# Side-chain substitutions in a minibinder against a PI3K C2 domain

The target was the PI3K-type C2 domain of mouse phosphatidylinositol 3-kinase C2 domain-containing subunit gamma. The site considered here spanned several β-strands and neighbouring loops.

Target sequence: LQSHLSFTVCSLHNVPETWAHSYKAFSFSCWLTYAGKKLCQVKSCRPLPVTKSFSLLVNWNEIINFPLEIKSLPRESMLVIKLFGIDSATHSTNLLAWTCLPLFPRQESVLGSRLFSVTLQSEPPIEMIAPGVWDGSQPSPLTLQIDFP

Starting minibinder, 82 residues: SSLDDFTAFLNTDPDDDKPDMIEFVLEDEDGNLFDVTYFTGAYLVLFYDDDIVFVVEGPEGLTQEEAVRRGKEAAREYLAEQ

Computed backbone of the complex, before any changes:
């Protein structure tokens, strides 16, 4: 249906409690890479604070549009996403977590993957708990929800 | 996009269907290029080959010119610490 790459970065889930106290807002940047080179300008979101539901989350619902035709993308293209926190005390930007995901895994595409979930990598590692199972004593994985229409 | 595009964006009347963000490239005095997205009230400064994101807050009362100045200052401070 769409000729250009577009998707929505919906929300960040299971934000650690310590980050909610340390950072006043969270943003992300994302870009497409092939062979270690950016294919176009980096896209970013409006910084937003964490909110509380059953767990701590950030709701961006940011539509990301790249000015690249999907048919022109190399099959080995990767989508890089980096999560940043704005320090409450210093106002500096700290890289907190990241992921690199292939756009066309195994000759398929992530396009059309509604409510796509990806676990972000952080330092130090956040101990994983299976989604939907909470024991209250262990953190759930830091997860980014993406809508590939 | 360039700094000229950013200047044109800043001078666009809000009543003329002005977008609430613009993307541009910022060049410092040493020729370093930053990919920037400006959101009304805040903007991000990124290095062209760097994963660092700078956010300069532009609360109400902060002019867009001051936000650009602060962004350039943040980039300069980062580079000085390298």
């Amino acid at each position: 249906l769409q000729s250009h790459l577009s998707f929505t970065v919906c929300s960040l889930h299971n934000v650690p409690e310590t980050w909610a106290h340390s950072y006043k807002a969270f943003s992300f940047s994302c870009w497409l890479t092939y062979a270690g080179k950016k294919l176009c300008q980096v896209k970013s979101c409006r910084p937003l604070p964490v909110t509380k539901s059953f767990s701590l989350l950030v709701n961006w619902n940011e539509i990301i549009n790249f000015p690249l035709e999907i048919k022109s993308l190399p099959r080995e293209s990767m989508l890089v996403i980096k999560l940043f926190g704005i320090d409450s005390a210093t106002h500096s930007t700290n890289l907190l977590a990241w992921t690199c995901l292939p756009l066309f895994p195994r000759q398929e595409s992530v396009l059309g993957s509604r409510l796509f979930s990806v676990t972000l990598q952080s330092e130090p590692p956040i101990e994983m708990i299976a989604p939907g199972v909470w024991d209250g004593s262990q953190p759930s994985p830091l997860t980014l929800q993406i809508d590939f229409p | 996009s360039s700094l000229d595009d950013f200047t044109a964006f800043l001078n666009t009347d809000p009543d003329d269907d002005k977008p609430d963000m613009i993307e541009f490239v910022l060049e410092d005095e040493d020729g370093n290029l930053f990919d920037v997205t400006y959101f009304t009230g805040a903007y991000l400064v990124l290095f062209y080959d760097d994963d660092i994101v700078f956010v300069v807050e532009g609360p109400e009362g902060l002019t867009q010119e001051e936000a650009v100045r602060r962004g350039k200052e943040a980039a300069r401070e980062y580079l000085a610490e390298q």

All structures and binding effects described here were computed, and none was measured experimentally. Each variant was made from the running best, initially the starting design.

## 1. Positions 23, 51 and 53

The first variant had leucine in place of Glu23 in binder strand 2, with glutamine in place of Asp51 and phenylalanine in place of Val53 in strand 5. The starting design could not be placed reliably on the target, so its residues had no assignable contacts. The binder bearing these substitutions was predicted to perform as poorly as the running best. Removing two negative charges and adding hydrophobic bulk left its placement unresolved.

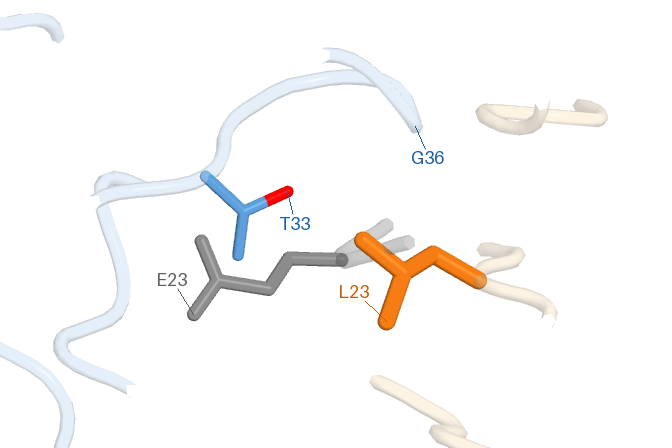
Leucine (orange) in place of Glu23 (gray), with target Thr33 and Gly36 (blue) and the old binder overlaid on the new pose. In every panel, a dashed line is a polar contact in that particular model; the text counts only contacts that most of the models share.

## 2. Position 35

Threonine in place of Asp35 put a neutral, β-branched residue in binder strand 3. The substitution was neutral with respect to predicted affinity. Although threonine generally suits strands, no dependable binding mode emerged.

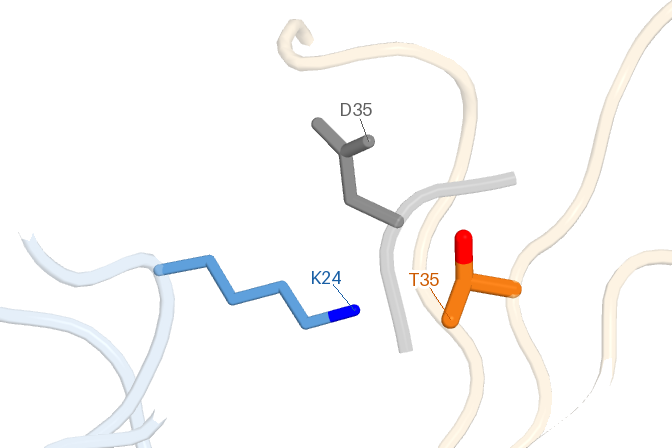
Overlay showing threonine in place of Asp35, with target Lys24.

## 3. Positions 3, 37 and 58

Isoleucine in place of Leu3 and valine in place of Gly58 altered binder loops, while serine in place of Thr37 removed a methyl group from strand 3. Relative to the running best, these changes did not alter the modelled association, which remained poor and ill defined.

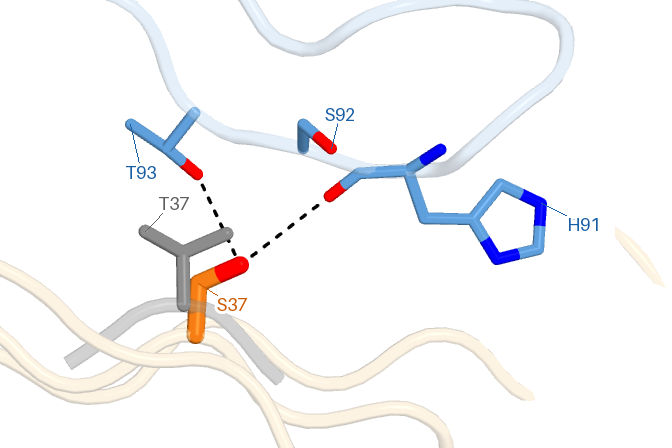
Overlay showing serine in place of Thr37, with target His91, Ser92 and Thr93.

## 4. Position 15

Tyrosine in place of Asp15 exchanged a charge for an aromatic ring in a binder loop. For predicted binding, the exchange was neutral, and the ring could not be assigned a partner.

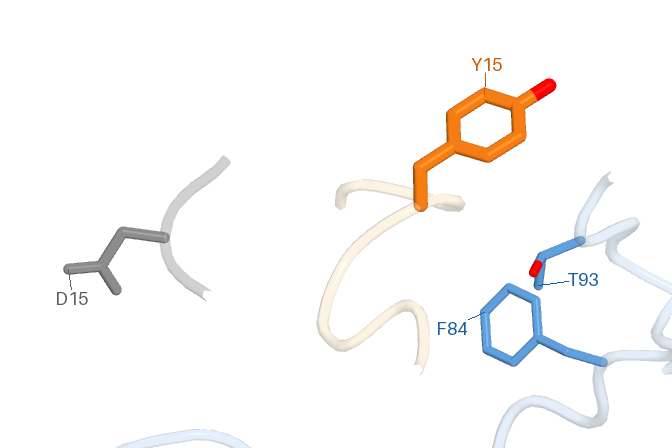
Overlay showing tyrosine in place of Asp15, with target Phe84 and Thr93.

## 5. Positions 37 and 55

Glutamine in place of both Thr37 and Val55 put longer, polar side chains on binder strands 3 and 5. The prediction was that binding stayed equally poor, with the orientation still uncertain.

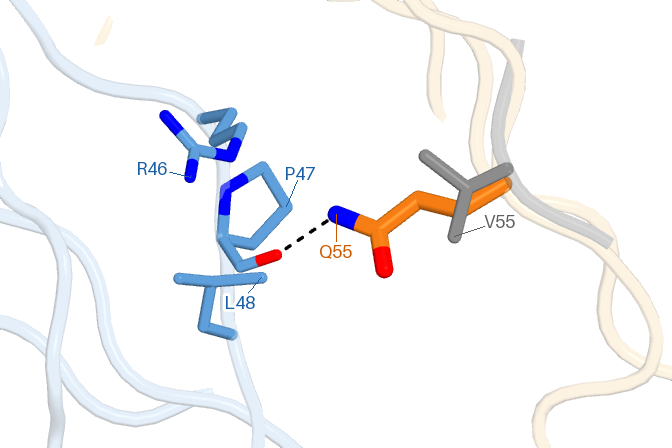
Overlay showing glutamine in place of Val55, with target Arg46, Pro47 and Leu48.

## 6. Positions 48 and 76

This variant had aspartate in place of Tyr48 in binder strand 4 and leucine in place of Arg76 in the helix. The binder bearing both performed like the running best in the calculations, again without a credible interface.

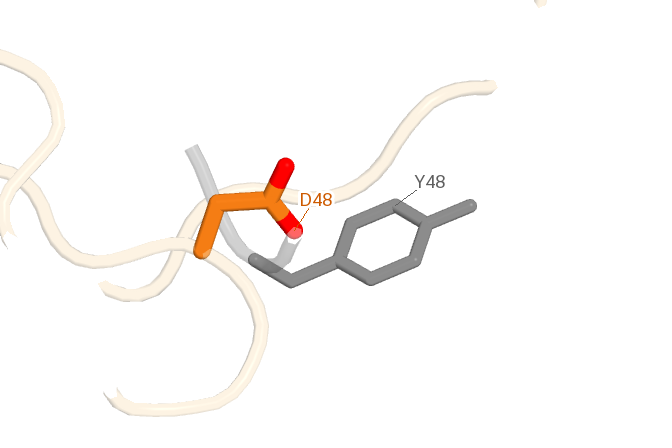
Overlay showing aspartate in place of Tyr48, with no target residue near enough to draw.

## 7. Position 35

Lysine in place of Asp35 reversed a charge on binder strand 3. The substitution left predicted affinity as poor as before. Thus an acidic, a neutral and a basic residue here had all left the complex undefined.

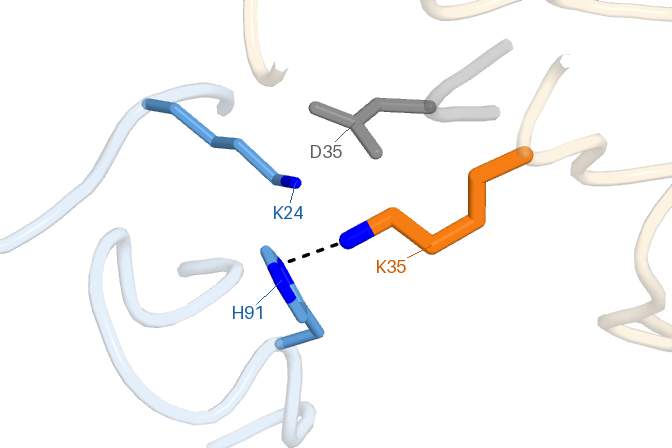
Overlay showing lysine in place of Asp35, with target Lys24 and His91.

## 8. Positions 24 and 40

Asparagine in place of Phe24 made binder strand 2 more polar, and glutamate in place of Thr40 added charge to a loop. Relative to the running best, the pair neither changed the computed association nor settled its geometry. The starting design was therefore still retained.

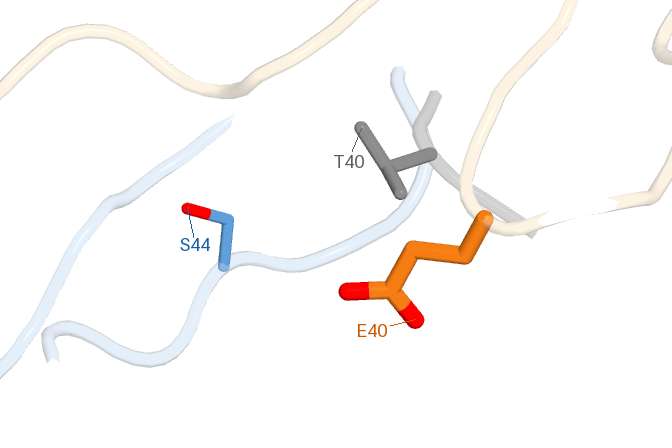
Overlay showing glutamate in place of Thr40, with target Ser44.

## 9. Positions 42, 54 and 76

The binder received glycine in place of Ala42 in strand 4, arginine in place of Phe54 in strand 5 and leucine in place of Arg76 in the helix. For predicted binding, the combination was highly beneficial, and it became the running best.

The complex was now well defined, yet Arg54 only grazed target His91 and Thr93, while Gly42 and Leu76 made no persistent target contact. These contacts did not explain the gain, which may have arisen from how the binder presented its sheet. No single substitution could be credited, although Leu76 had not sufficed alongside Asp48 in variant 6.

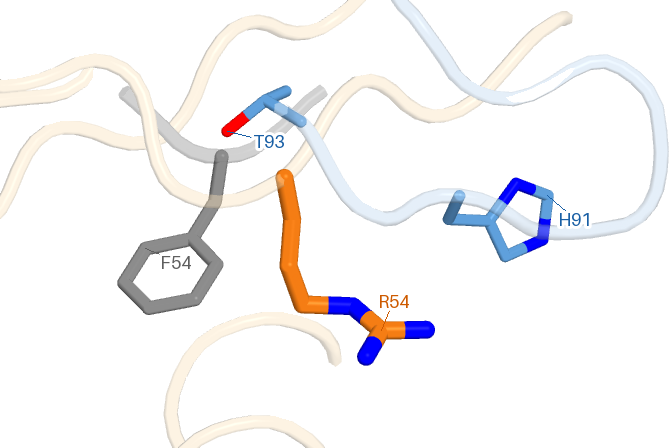
Arginine in place of Phe54, with target His91 and Thr93.

## 10. Position 50

Glycine was introduced in place of Asp50, a binder loop residue that lay against target Trp31 and Lys38, formed a salt bridge with that lysine and made a backbone hydrogen bond to target Ser29. The prediction was that glycine weakened binding, and the variant was set aside.

Gly50 kept only the backbone bond, so the lost charge pairing and packing probably contributed. Elsewhere, binder Val36 gained a backbone hydrogen bond to target Gln41, while binder Val45 lost contact with target Pro47.

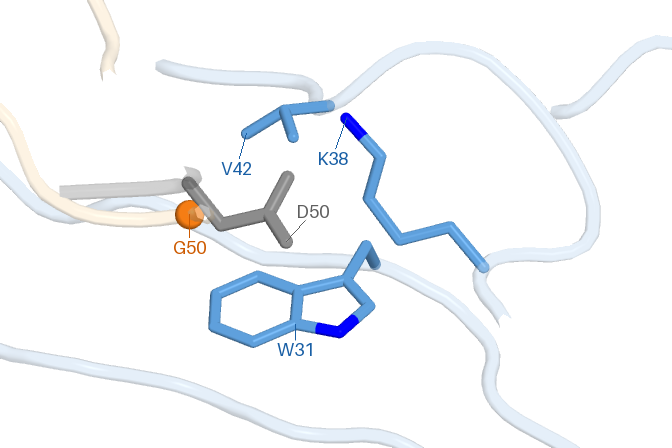
Glycine in place of Asp50, with target Trp31, Lys38 and Val42.

## 11. Positions 23, 25 and 43

This variant had histidine in place of Glu23 and leucine in place of Val25 in strand 2, with isoleucine in place of Tyr43 in strand 4. Glu23 had formed a salt bridge with target Lys43, Val25 had brushed target Gln41, and Tyr43 had rested on target Pro47. The binder bearing all three was predicted to fall far below the running best and was discarded.

It no longer had a reliable placement. Losing the charge pair or the aromatic contact with proline may have been responsible, but the effects could not be separated.

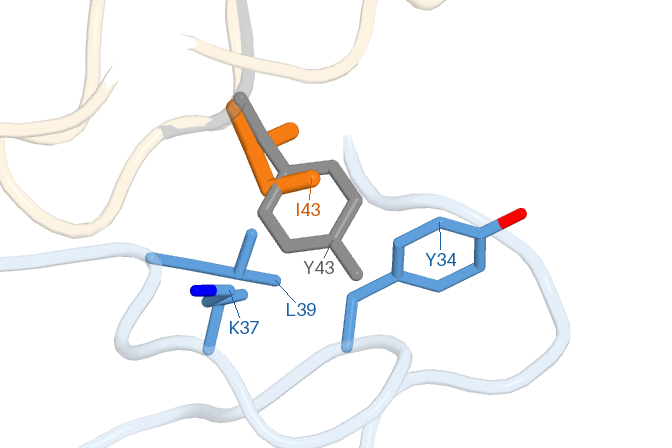
Overlay showing isoleucine in place of Tyr43, with target Tyr34, Lys37 and Leu39.

## 12. Position 55

Glutamine in place of Val55 changed a strand 5 residue that packed against target Pro47 and Ile86. The substitution reduced predicted affinity and was not kept.

The binder adopted a different pose, in which Gln55 touched Pro47 and hydrogen-bonded to its backbone but no longer met Ile86. The new bond apparently did not make up for losing a compact hydrophobic group from this nonpolar patch. In variant 5, there had been no defined interface to disturb.

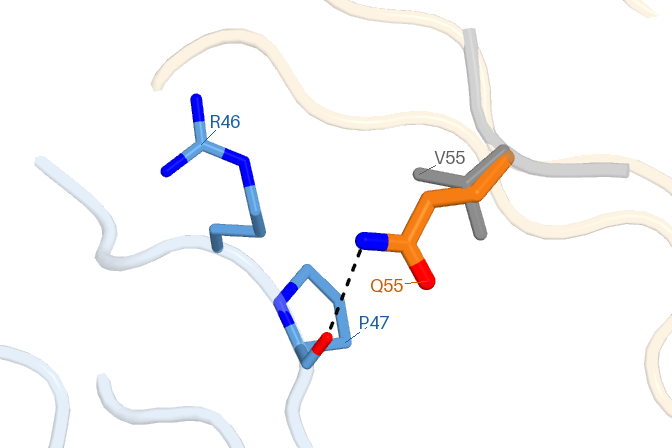
Overlay showing glutamine in place of Val55, with target Arg46 and Pro47.

## 13. Positions 35, 39 and 43

Strand 3 received leucine in place of Asp35 and serine in place of Phe39, and strand 4 lysine in place of Tyr43. Asp35 had formed a salt bridge with target Lys38 and touched target Gln41 and Val42. Phe39 had covered target Ser44, Cys45 and Arg46, and Tyr43 had met target Pro47. Relative to the running best, the substitutions greatly weakened the modelled association and were dropped.

No trustworthy pose remained. Plausibly, removing two aromatic rings cost packing, while losing an acid and adding a lysine disfavored a basic surface, though no change was isolated.

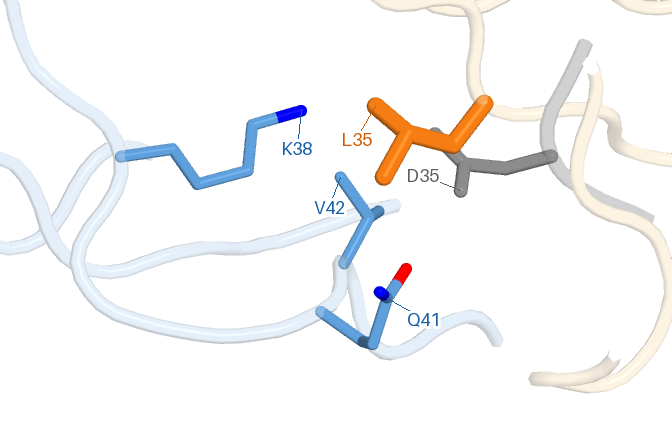
Leucine in place of Asp35, with target Lys38, Gln41 and Val42.

## 14. Position 50

Tyrosine in place of Asp50 put an aromatic ring at the loop position that contacted target Ser29, Trp31 and Lys38. For predicted binding, this was detrimental, and the running best stood.

Tyr50 preserved the backbone bond and packing but lacked the salt bridge, suggesting, with variant 10, that charge mattered more here than bulk. Binder Asn11 and Phe24 also lost hydrogen bonds to target Gln41, and binder Asp35 traded packing against target Val42 for a hydrogen bond to its backbone.

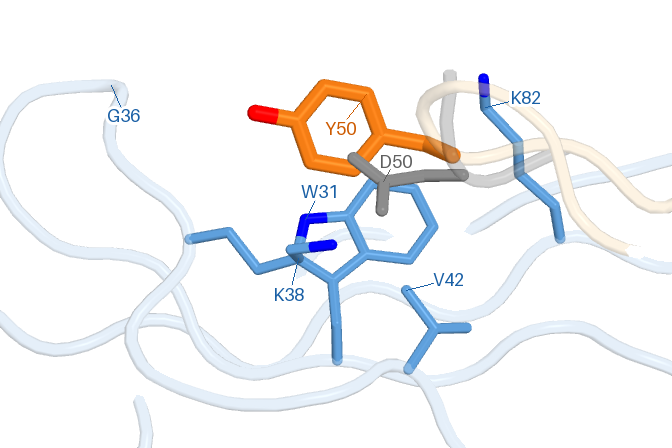
Tyrosine in place of Asp50, with target Trp31, Gly36, Lys38, Val42 and Lys82.

## 15. Positions 16 and 50

Serine in place of Asp16, a loop residue without lasting target contact, accompanied glycine in place of Asp50, the partner of target Ser29, Trp31 and Lys38. The pair was expected to leave binding about unchanged and was not adopted.

Ser16 likewise found no stable partner, and Gly50 kept only its backbone bond. Binder Lys18, however, gained a salt bridge with target Glu62, and both packed against target Ile63 and hydrogen-bonded to its backbone. This may have offset the missing aspartate and two further losses: binder Phe24's bond to target Gln41 and binder Phe39's contact with target Ser44.

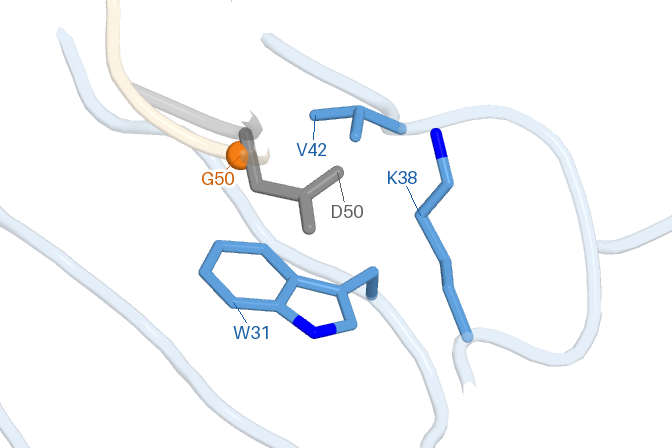
Glycine in place of Asp50, with target Trp31, Lys38 and Val42.

## 16. Positions 47 and 50

Methionine in place of Phe47 in strand 4 was combined with glycine in place of Asp50. Phe47 had lain against target Ser29, Val42 and Ser44, while Asp50 had engaged target Ser29, Trp31 and Lys38. The binder bearing both was predicted to outperform the running best and replaced it.

Met47 lay along target Val42, Lys43 and Ser44, and Gly50 retained its bond to Ser29. Binder Val25 and Val45 gained packing against target Gln41 and Ser44, respectively, while binder Phe39 left Ser44. Because glycine alone had been unfavorable, methionine probably supplied the gain, perhaps because its flexible chain let the sheet settle more closely. It was not tested without Gly50.

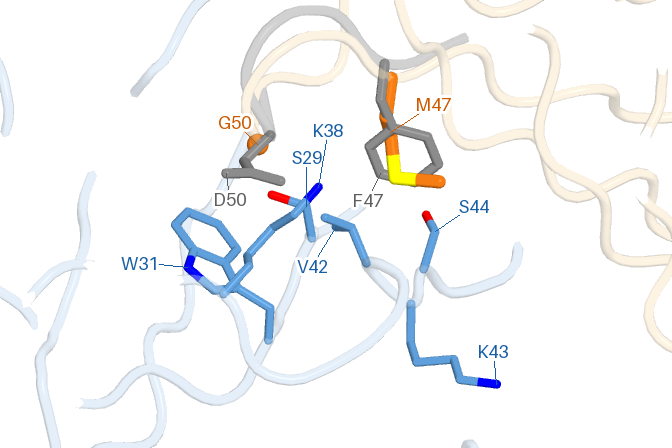
Methionine in place of Phe47 and glycine in place of Asp50, with target Ser29, Trp31, Lys38, Val42, Lys43 and Ser44.

## 17. Position 41

Glutamate in place of Gly41 added a side chain at a binder loop position with no consistent target contact. The substitution slightly enhanced predicted affinity and was carried forward.

Glu41 packed against target Arg46 and formed a salt bridge with it, and binder Asp20 gained a salt bridge to the same arginine. Better charge complementarity was the likely reason for the small gain.

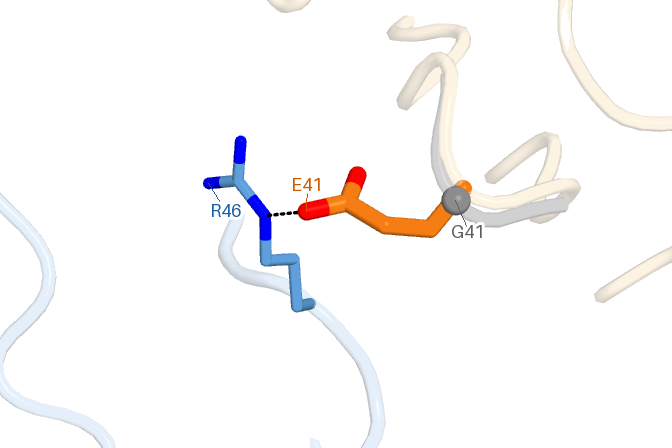
Glutamate in place of Gly41, with target Arg46.

## The final design and its interface

Variant 17 was the best overall, with far better predicted binding than the start. It carried Glu41, Gly42, Met47, Gly50, Arg54 and Leu76.

Final sequence: SSLDDFTAFLNTDPDDDKPDMIEFVLEDEDGNLFDVTYFTEGYLVLMYDGDIVRVVEGPEGLTQEEAVRRGKEAALEYLAEQ

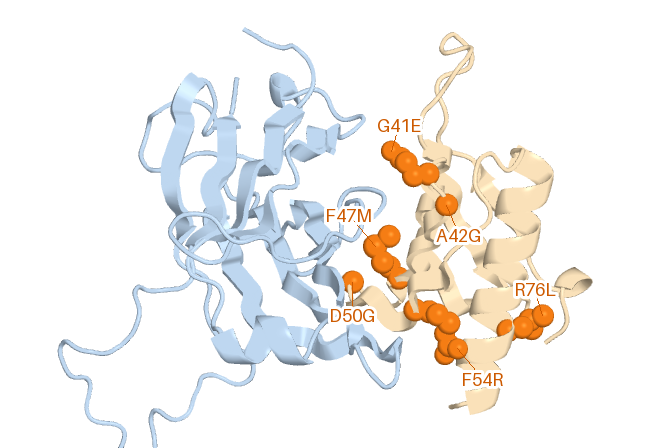
The final complex, with the target pale blue, the binder pale orange and side chains that differ from the start as orange spheres.

The predictions favored a binder sheet offering hydrophobic packing. Aromatic Phe39 and Tyr43, compact Val45 and flexible Met47 covered the target loop from Val42 to Pro47. Binder Ile52 lay against target Ser27, Phe28, Ser29, Phe84 and Thr93, and binder Val55 against target Ile86. Hydrogen bonds linked binder Asn11, Phe24 and Val36 to target Gln41, and the backbone of binder Gly50 to target Ser29.

They also favored acids opposite the target's basic residues: binder Asp20 and Glu41 paired with Arg46, Glu23 with Lys43, Asp49 with Lys38, Asp51 with Lys82, and Glu57 with Lys24. Most of these contacts were not tested individually.

Finally, the predictions supported keeping binder Gly42, Arg54 and Leu76 together. They argued against polar glutamine at position 55, against removing Asp50 without a compensating change, and against combinations that stripped both acidic and aromatic side chains from the binding face.